User: The target is a DUF1840 domain-containing protein from Gammaproteobacteria.

Target sequence: MLVTFETQAHANITMFGEVAVTLLKLMGLSGTVPGALLAADVPAALERLRQAVAEQSDVPLDPAREPAAKDTGEERHVSLGHRALPLIKLLEDAAAAGQNVMWDNP

Starting minibinder, 85 residues: SLVAILDKALKINRKTRFTIHRIVKRIYQKLLKIINKLLGKTSKSGKKAKKKLKRIYMNISYGYLRKFEKAEVALQKALKKAENQ

The two are predicted to dock like this:
């Protein structure tokens, strides 16, 4: 499943639904798709996401490691911070322009 | 039980949100096709009309989507409280 974030202040961003739901919950939202966030609420959601990412910058997004004998650090070790960066920039632009944000399946 | 009632309310809220948005989105897509037929896909007037339509679609969508989000959050909090009793 894919999720696209839209605002009049920034180009659209699409990501995997699992990642999108995780980031939405870190913003203090329900994680339900589709959804929307009014401009007045964007700054608080942005700050919650920034704080959550800072707290988890060294923690892999992967809920469990493979039982393999060796830690490869591939694919499943892309940090939550790296995946959150595009959404953070979209929220920054939306907050600065006083614009609403919406998310939906493409 | 209270837990069962709140769980059903969450499922209804999610289904209703999705259904309403699919209907609104479908209407928007049909209106885009009508504009293309009447004005042409690449005309200046067609492009202006489609841009205005998208703004209307997004503003309508923000209106109900935020209300369903508030309801979802409230129901999730109530469910969590009920589960702790």
């Amino acid at each position: 499943m894919l999720v696209t974030f839209e605002t009049q202040a920034h180009a659209n961003i699409t990501m995997f639904g699992e990642v999108a739901v995780t980031l939405l919950k870190l913003m203090g939202l329900s994680g339900t798709v589709p959804g929307a966030l009014l401009a007045a609420d964007v700054p608080a959601a942005l700050e919650r996401l920034r704080q959550a990412v800072a707290e988890q910058s060294d923690v892999p997004l992967d809920p469990a490691r493979e039982p393999a004998a060796k830690d490869t650090g591939e694919e499943r070790h892309v940090s939550l911070g790296h995946r959150a960066l595009p959404l953070i920039k979209l929220l920054e632009d939306a907050a600065a322009a006083g614009q609403n944000v919406m998310w939906d399946n493409p | 039980s209270l837990v069962a009632i709140l769980d059903k309310a969450l499922k209804i809220n999610r289904k209703t949100r999705f259904t309403i948005h699919r209907i609104v989105k479908r209407i928007y897509q049909k209106l885009l096709k009508i504009i293309n037929k009447l004005l042409g896909k690449t005309s200046k007037s067609g492009k202006k009309a489609k841009k205005k339509l998208k703004r209307i679609y997004m503003n309508i969508s923000y209106g109900y989507l935020r209300k369903f989000e508030k309801a979802e959050v409230a129901l999730q909090k109530a469910l969590k409280k009920a589960e702790n009793q």

Where does the binder sit?

Model: Its two helices cover the target's loop and strand from L29 to L38 and the stretch from N100 to N105, with the target's acidic E6 and D41 also in the site. All structures and outcomes here come from computation, not experiment.

User: Binder S61, on helix 2, only grazes target M102. Should I welcome S61F or worry about it?

Model: Worry: binding is predicted to be far worse than in the starting design. The phenylalanine meets target P34, A36 and M102, but its ring is probably too bulky for the helix to settle well there.

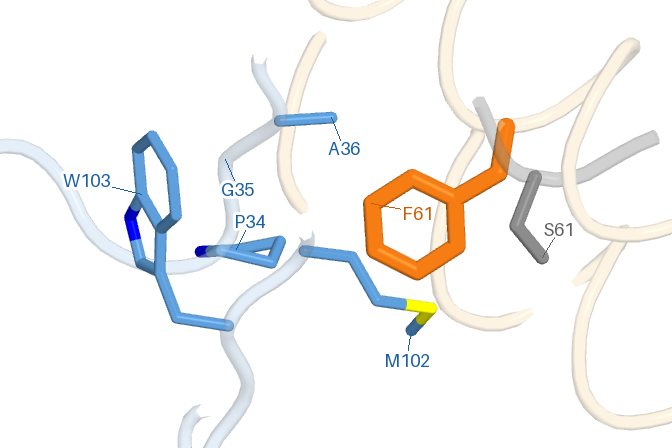
S61F beside target P34, A36 and M102, with the old side chain gray, the new one orange and target residues blue. These views use one predicted model apiece and draw its polar contacts as dashes; the text goes by what most predictions agree on, which may be fewer bonds.

User: With alanine replacing that serine beside target M102, is S61A better, worse or the same?

Model: Better, by prediction, so this design becomes the parent for further mutations. A61 still only brushes target M102, while binder M58 gains contact with target E6, and binder E69 with target L29. Alanine probably suits the spot because it is small, favors a helix and has no hydroxyl to bury.

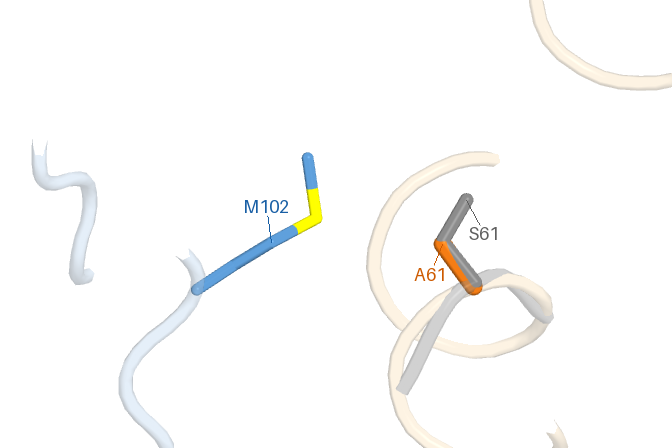
S61A beside target M102.

User: Binder E69, on helix 2, touches target L29 and hydrogen-bonds to the backbone and side chain of target S30. Does E69D improve or worsen binding?

Model: It worsens predicted binding greatly. Aspartate keeps the bond to the S30 side chain but loses the backbone bond and the L29 contact. Being one carbon shorter, it probably cannot reach as far into the target's loop.

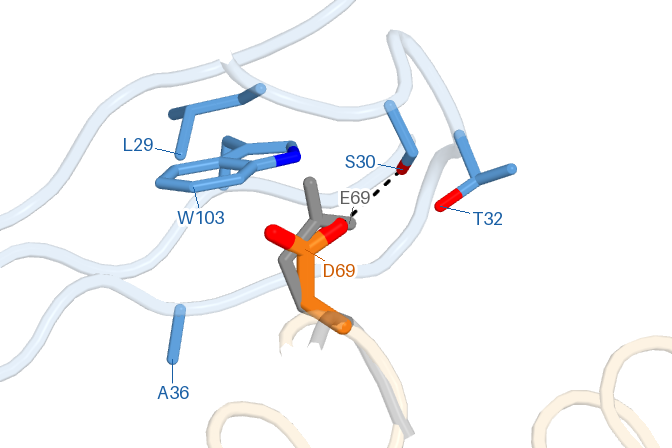
E69D with target L29, S30 and T32.

User: On helix 1, binder R17 lies against target T32 and P34 and hydrogen-bonds to the P34 backbone. What's the verdict on R17K?

Model: Favorable: modelled binding improves, and the parent is now S61A/R17K. Lysine keeps the packing and backbone bond at target P34 and forms a hydrogen bond to T32. Its compact amine may fit this loop better than arginine's broad guanidinium group.

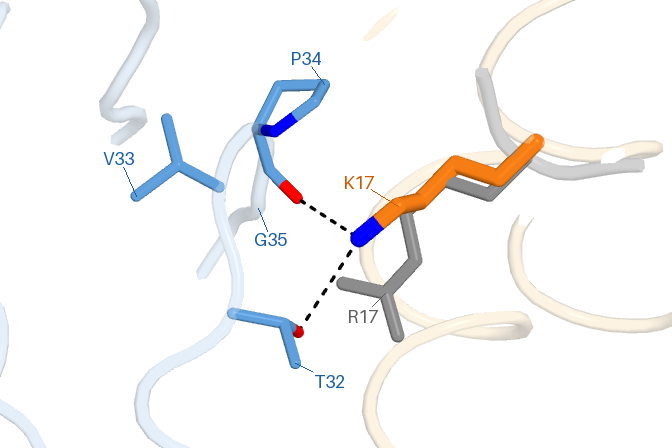
R17K with target T32, V33, P34 and G35.

User: Binder K17 now links target T32 and the P34 backbone. Evaluate the effect of K17Y on affinity.

Model: Predicted affinity falls sharply. Tyrosine rests against target P34, but the hydrogen bonds to the loop are gone. The rigid ring apparently cannot put its hydroxyl where lysine puts its amine.

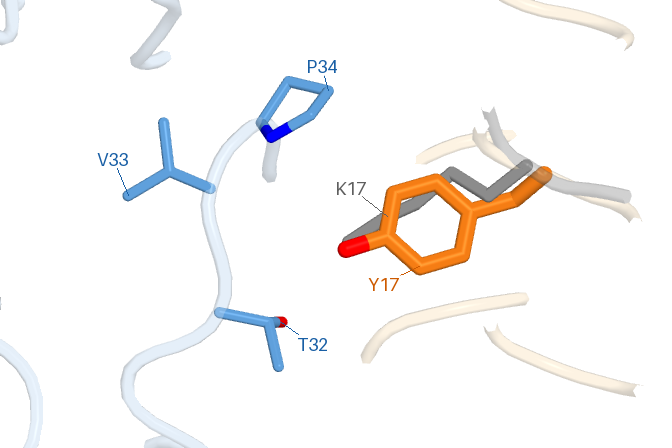
K17Y with target T32, V33 and P34.

User: In this parent, binder E69 still contacts target S30 and bonds to its backbone and side chain. With K17 present, is E69D predicted to strengthen or weaken binding?

Model: To weaken it, again by a wide margin. D69 hydrogen-bonds to the side chains of target S30 and T32 but misses the S30 backbone. The added bond to T32 seems a poor substitute.

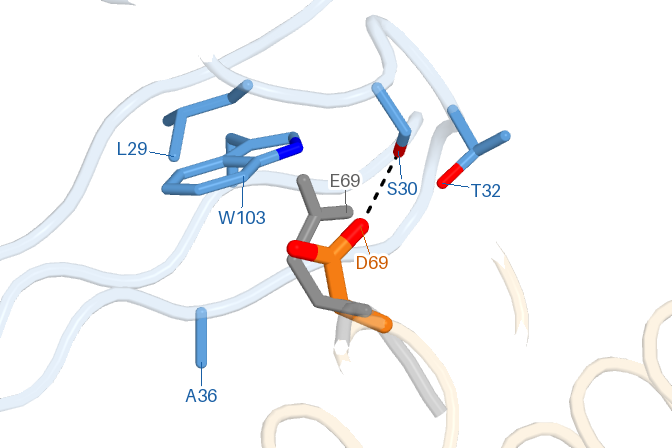
E69D with target S30, T32, A36 and W103.

User: Binder H21, on helix 1, touches target P34 and D104 and hydrogen-bonds to D104. Is H21R cause for hope or concern?

Model: Concern, as binding is expected to be much weaker. Arginine stays against target P34, forms a salt bridge with D104 and hydrogen-bonds to N105. Those contacts look attractive and don't explain the drop, though the longer, more flexible side chain may be costly to hold in place.

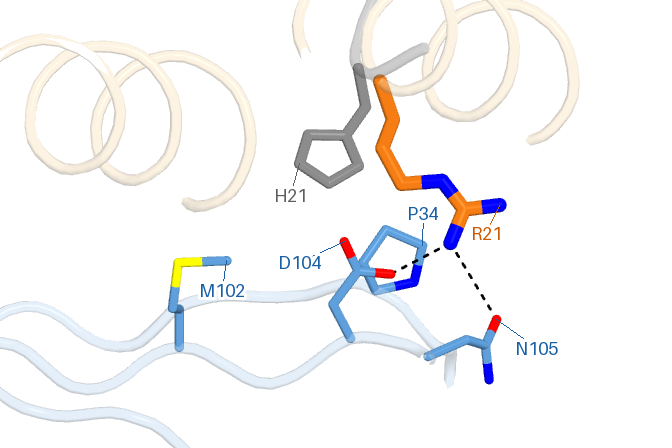
H21R with target P34, D104 and N105.

User: Binder F18, also on helix 1, leans on target P34. Is the F18S design better than the parent, worse or the same?

Model: About the same in the predictions, so the parent keeps F18. Serine makes no lasting contact with the target, which suggests that the ring's contact with the proline contributes little.

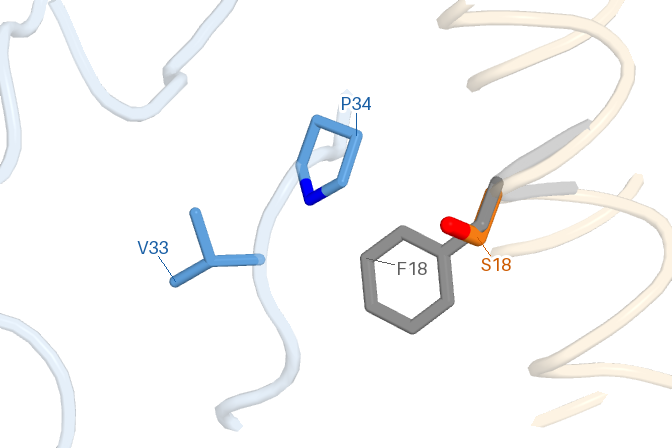
F18S beside target V33 and P34.

User: Back at binder K17, with its hydrogen bonds to target T32 and P34, does K17A improve or worsen binding?

Model: It worsens computed binding. Alanine hardly reaches target P34, and its side chain cannot hydrogen-bond. Contacts also shift along binder helix 2, but the result fits the idea that position 17 needs a long, flexible hydrogen-bond donor.

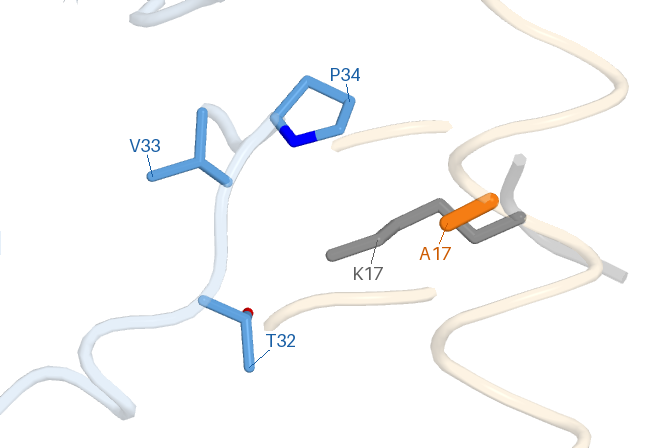
K17A with target T32, V33 and P34.

User: Binder Y62, on helix 2, spreads across target N100, V101 and M102. What's the verdict on Y62A?

Model: Neutral: predicted binding is about unchanged, and Y62 stays. Alanine touches only target N100. Meanwhile, binder Y57 and L65 meet target M102 as binder M58 and A61 lose it, and binder R66 forms a salt bridge with target D41. These shifts may offset the missing ring.

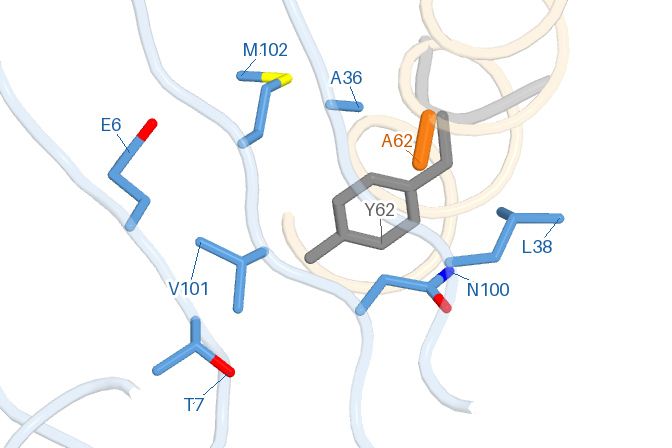
Y62A with target N100, V101 and M102.

User: E69S puts a small polar residue where the binder's glutamate bonds to target S30. Evaluate its effect on affinity.

Model: Modelled affinity decreases steeply. Serine loses the hold on target S30 and only skims G35, A36 and W103. Polarity alone seems insufficient without glutamate's reach and carboxylate.

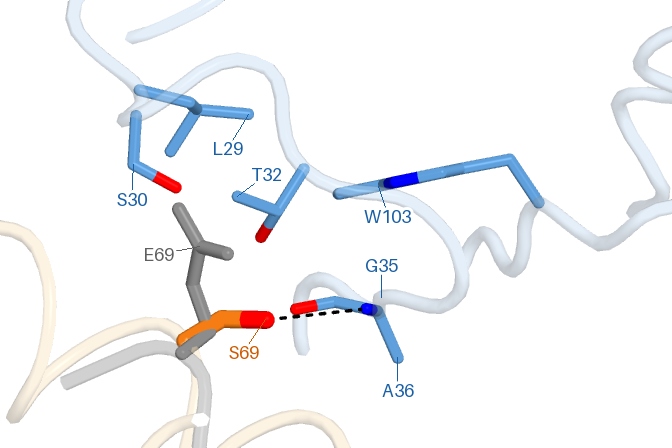
E69S with target S30, G35, A36 and W103.

User: E69M gives that same partner of target S30 a long, nonpolar side chain. Is it predicted to strengthen or weaken binding?

Model: To weaken it severely. Methionine lies against target G35, A36 and W103 and leaves S30. Binder E72 picks up a hydrogen bond to target S30 without rescuing the design. Together with aspartate and serine, this suggests that position 69 needs both length and a hydrogen-bonding tip.

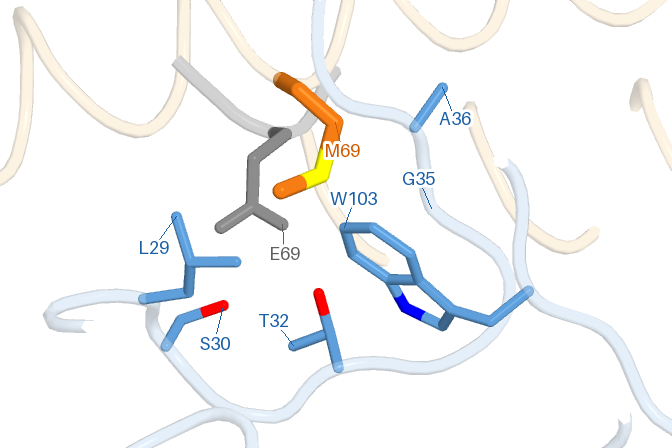
E69M with target S30, G35, A36 and W103.

User: Binder L65, on helix 2, sits against target P34, G35 and A36. Should I be hopeful or uneasy about L65K?

Model: Uneasy: the prediction is far weaker binding. Lysine covers the same target residues and adds M102, so its own packing doesn't account for the result. The likely cost is burying a charge on a largely nonpolar patch.

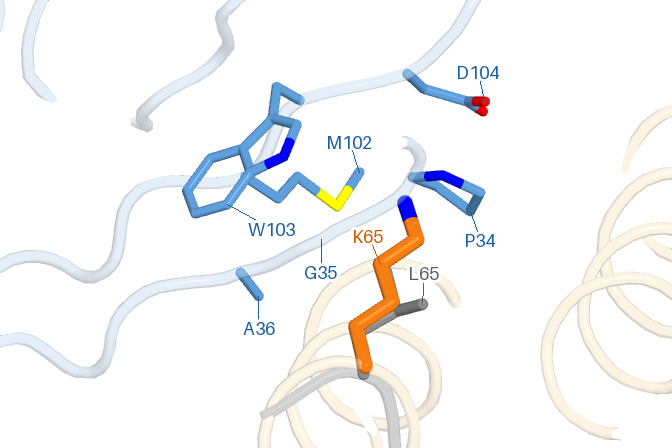
L65K with target P34, G35, A36 and M102.

User: Binder M58, on helix 2, contacts target E6 and M102. Is the M58I design better, worse or the same?

Model: Much the same, as modelled, so M58 remains. Isoleucine keeps target E6 but loses M102, which binder L65 now touches. Either hydrophobic side chain seems adequate here.

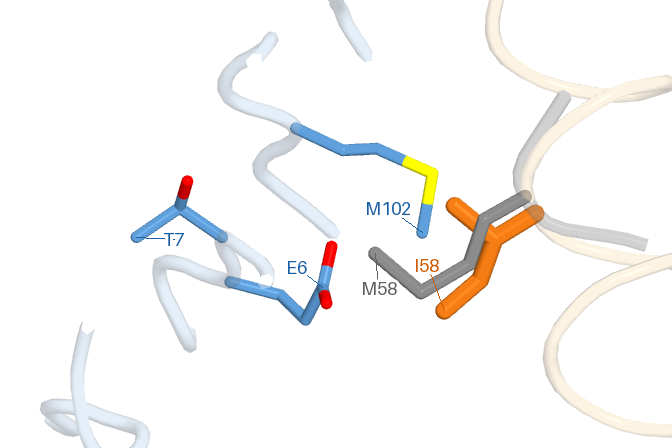
M58I with target E6, T7 and M102.

User: Binder R55, on helix 2, makes only glancing contact with target Q8. What's the verdict on R55S?

Model: Neutral, with little change in expected binding, and the mutation isn't carried forward. Serine hydrogen-bonds to target Q8, but a bond at the rim probably gains little over bonding to water.

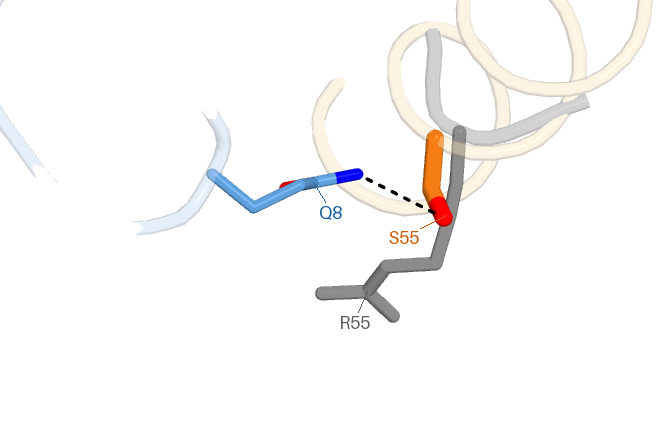
R55S beside target Q8.

User: Binder E72, on helix 2, rests against target S30 and T32. Evaluate the effect of E72D on affinity.

Model: Predicted affinity increases, and the mutation joins the parent. Aspartate keeps target S30 but gives up T32, which binder R14 now contacts. Binder E69 gains target W103, and binder L65 replaces A61 against target M102. The shorter acid may let its neighbors settle more comfortably around the loop.

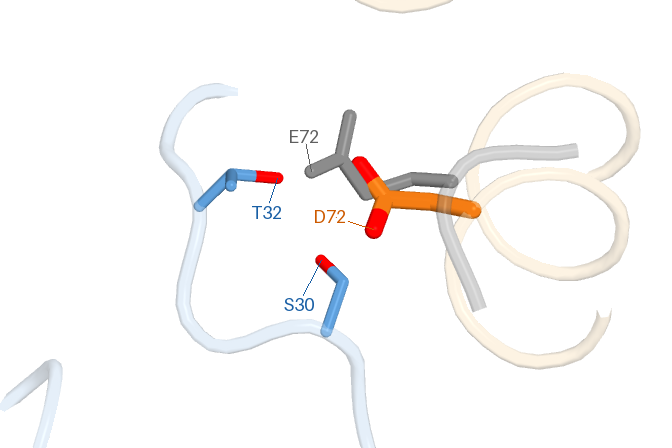
E72D with target S30 and T32.

User: Which design is best overall?

Model: S61A/R17K/E72D, which has a confidently modelled interface and is predicted to bind far better than the start.

Its sequence: SLVAILDKALKINRKTKFTIHRIVKRIYQKLLKIINKLLGKTSKSGKKAKKKLKRIYMNIAYGYLRKFEKADVALQKALKKAENQ

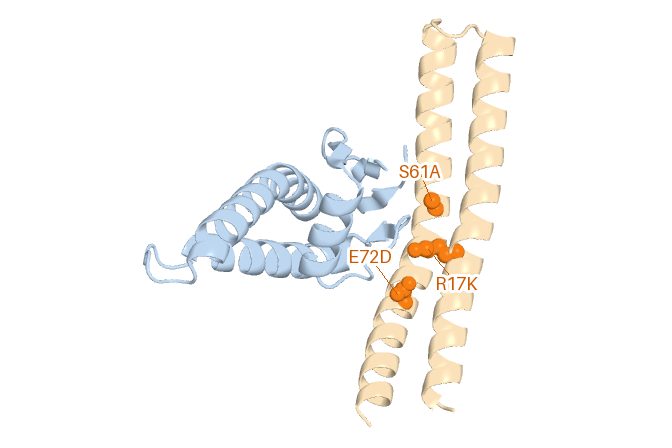
The whole final complex, with the target pale blue, the binder pale orange and the side chains of S61A/R17K/E72D as orange spheres.

User: What does this target want from a binder?

Model: The predictions favor well-placed hydrogen bonds to the target's loop. Glutamate at binder position 69 reaches the backbone and side chain of target S30, and lysine at binder position 17 links target T32 to the P34 backbone. They also favor leucine over lysine at binder position 65, on the target's P34 to A36 patch, and histidine over arginine at binder position 21, beside target D104. Small alanine suits binder position 61, and the shorter acid suits 72.

Binder positions 18, 55, 58 and 62 each tolerate the one substitution tried. The predictions argue against bulk at 61, a positive charge at 65, tyrosine or alanine at 17, and a shorter or nonpolar side chain at 69, even when the replacement makes new contacts.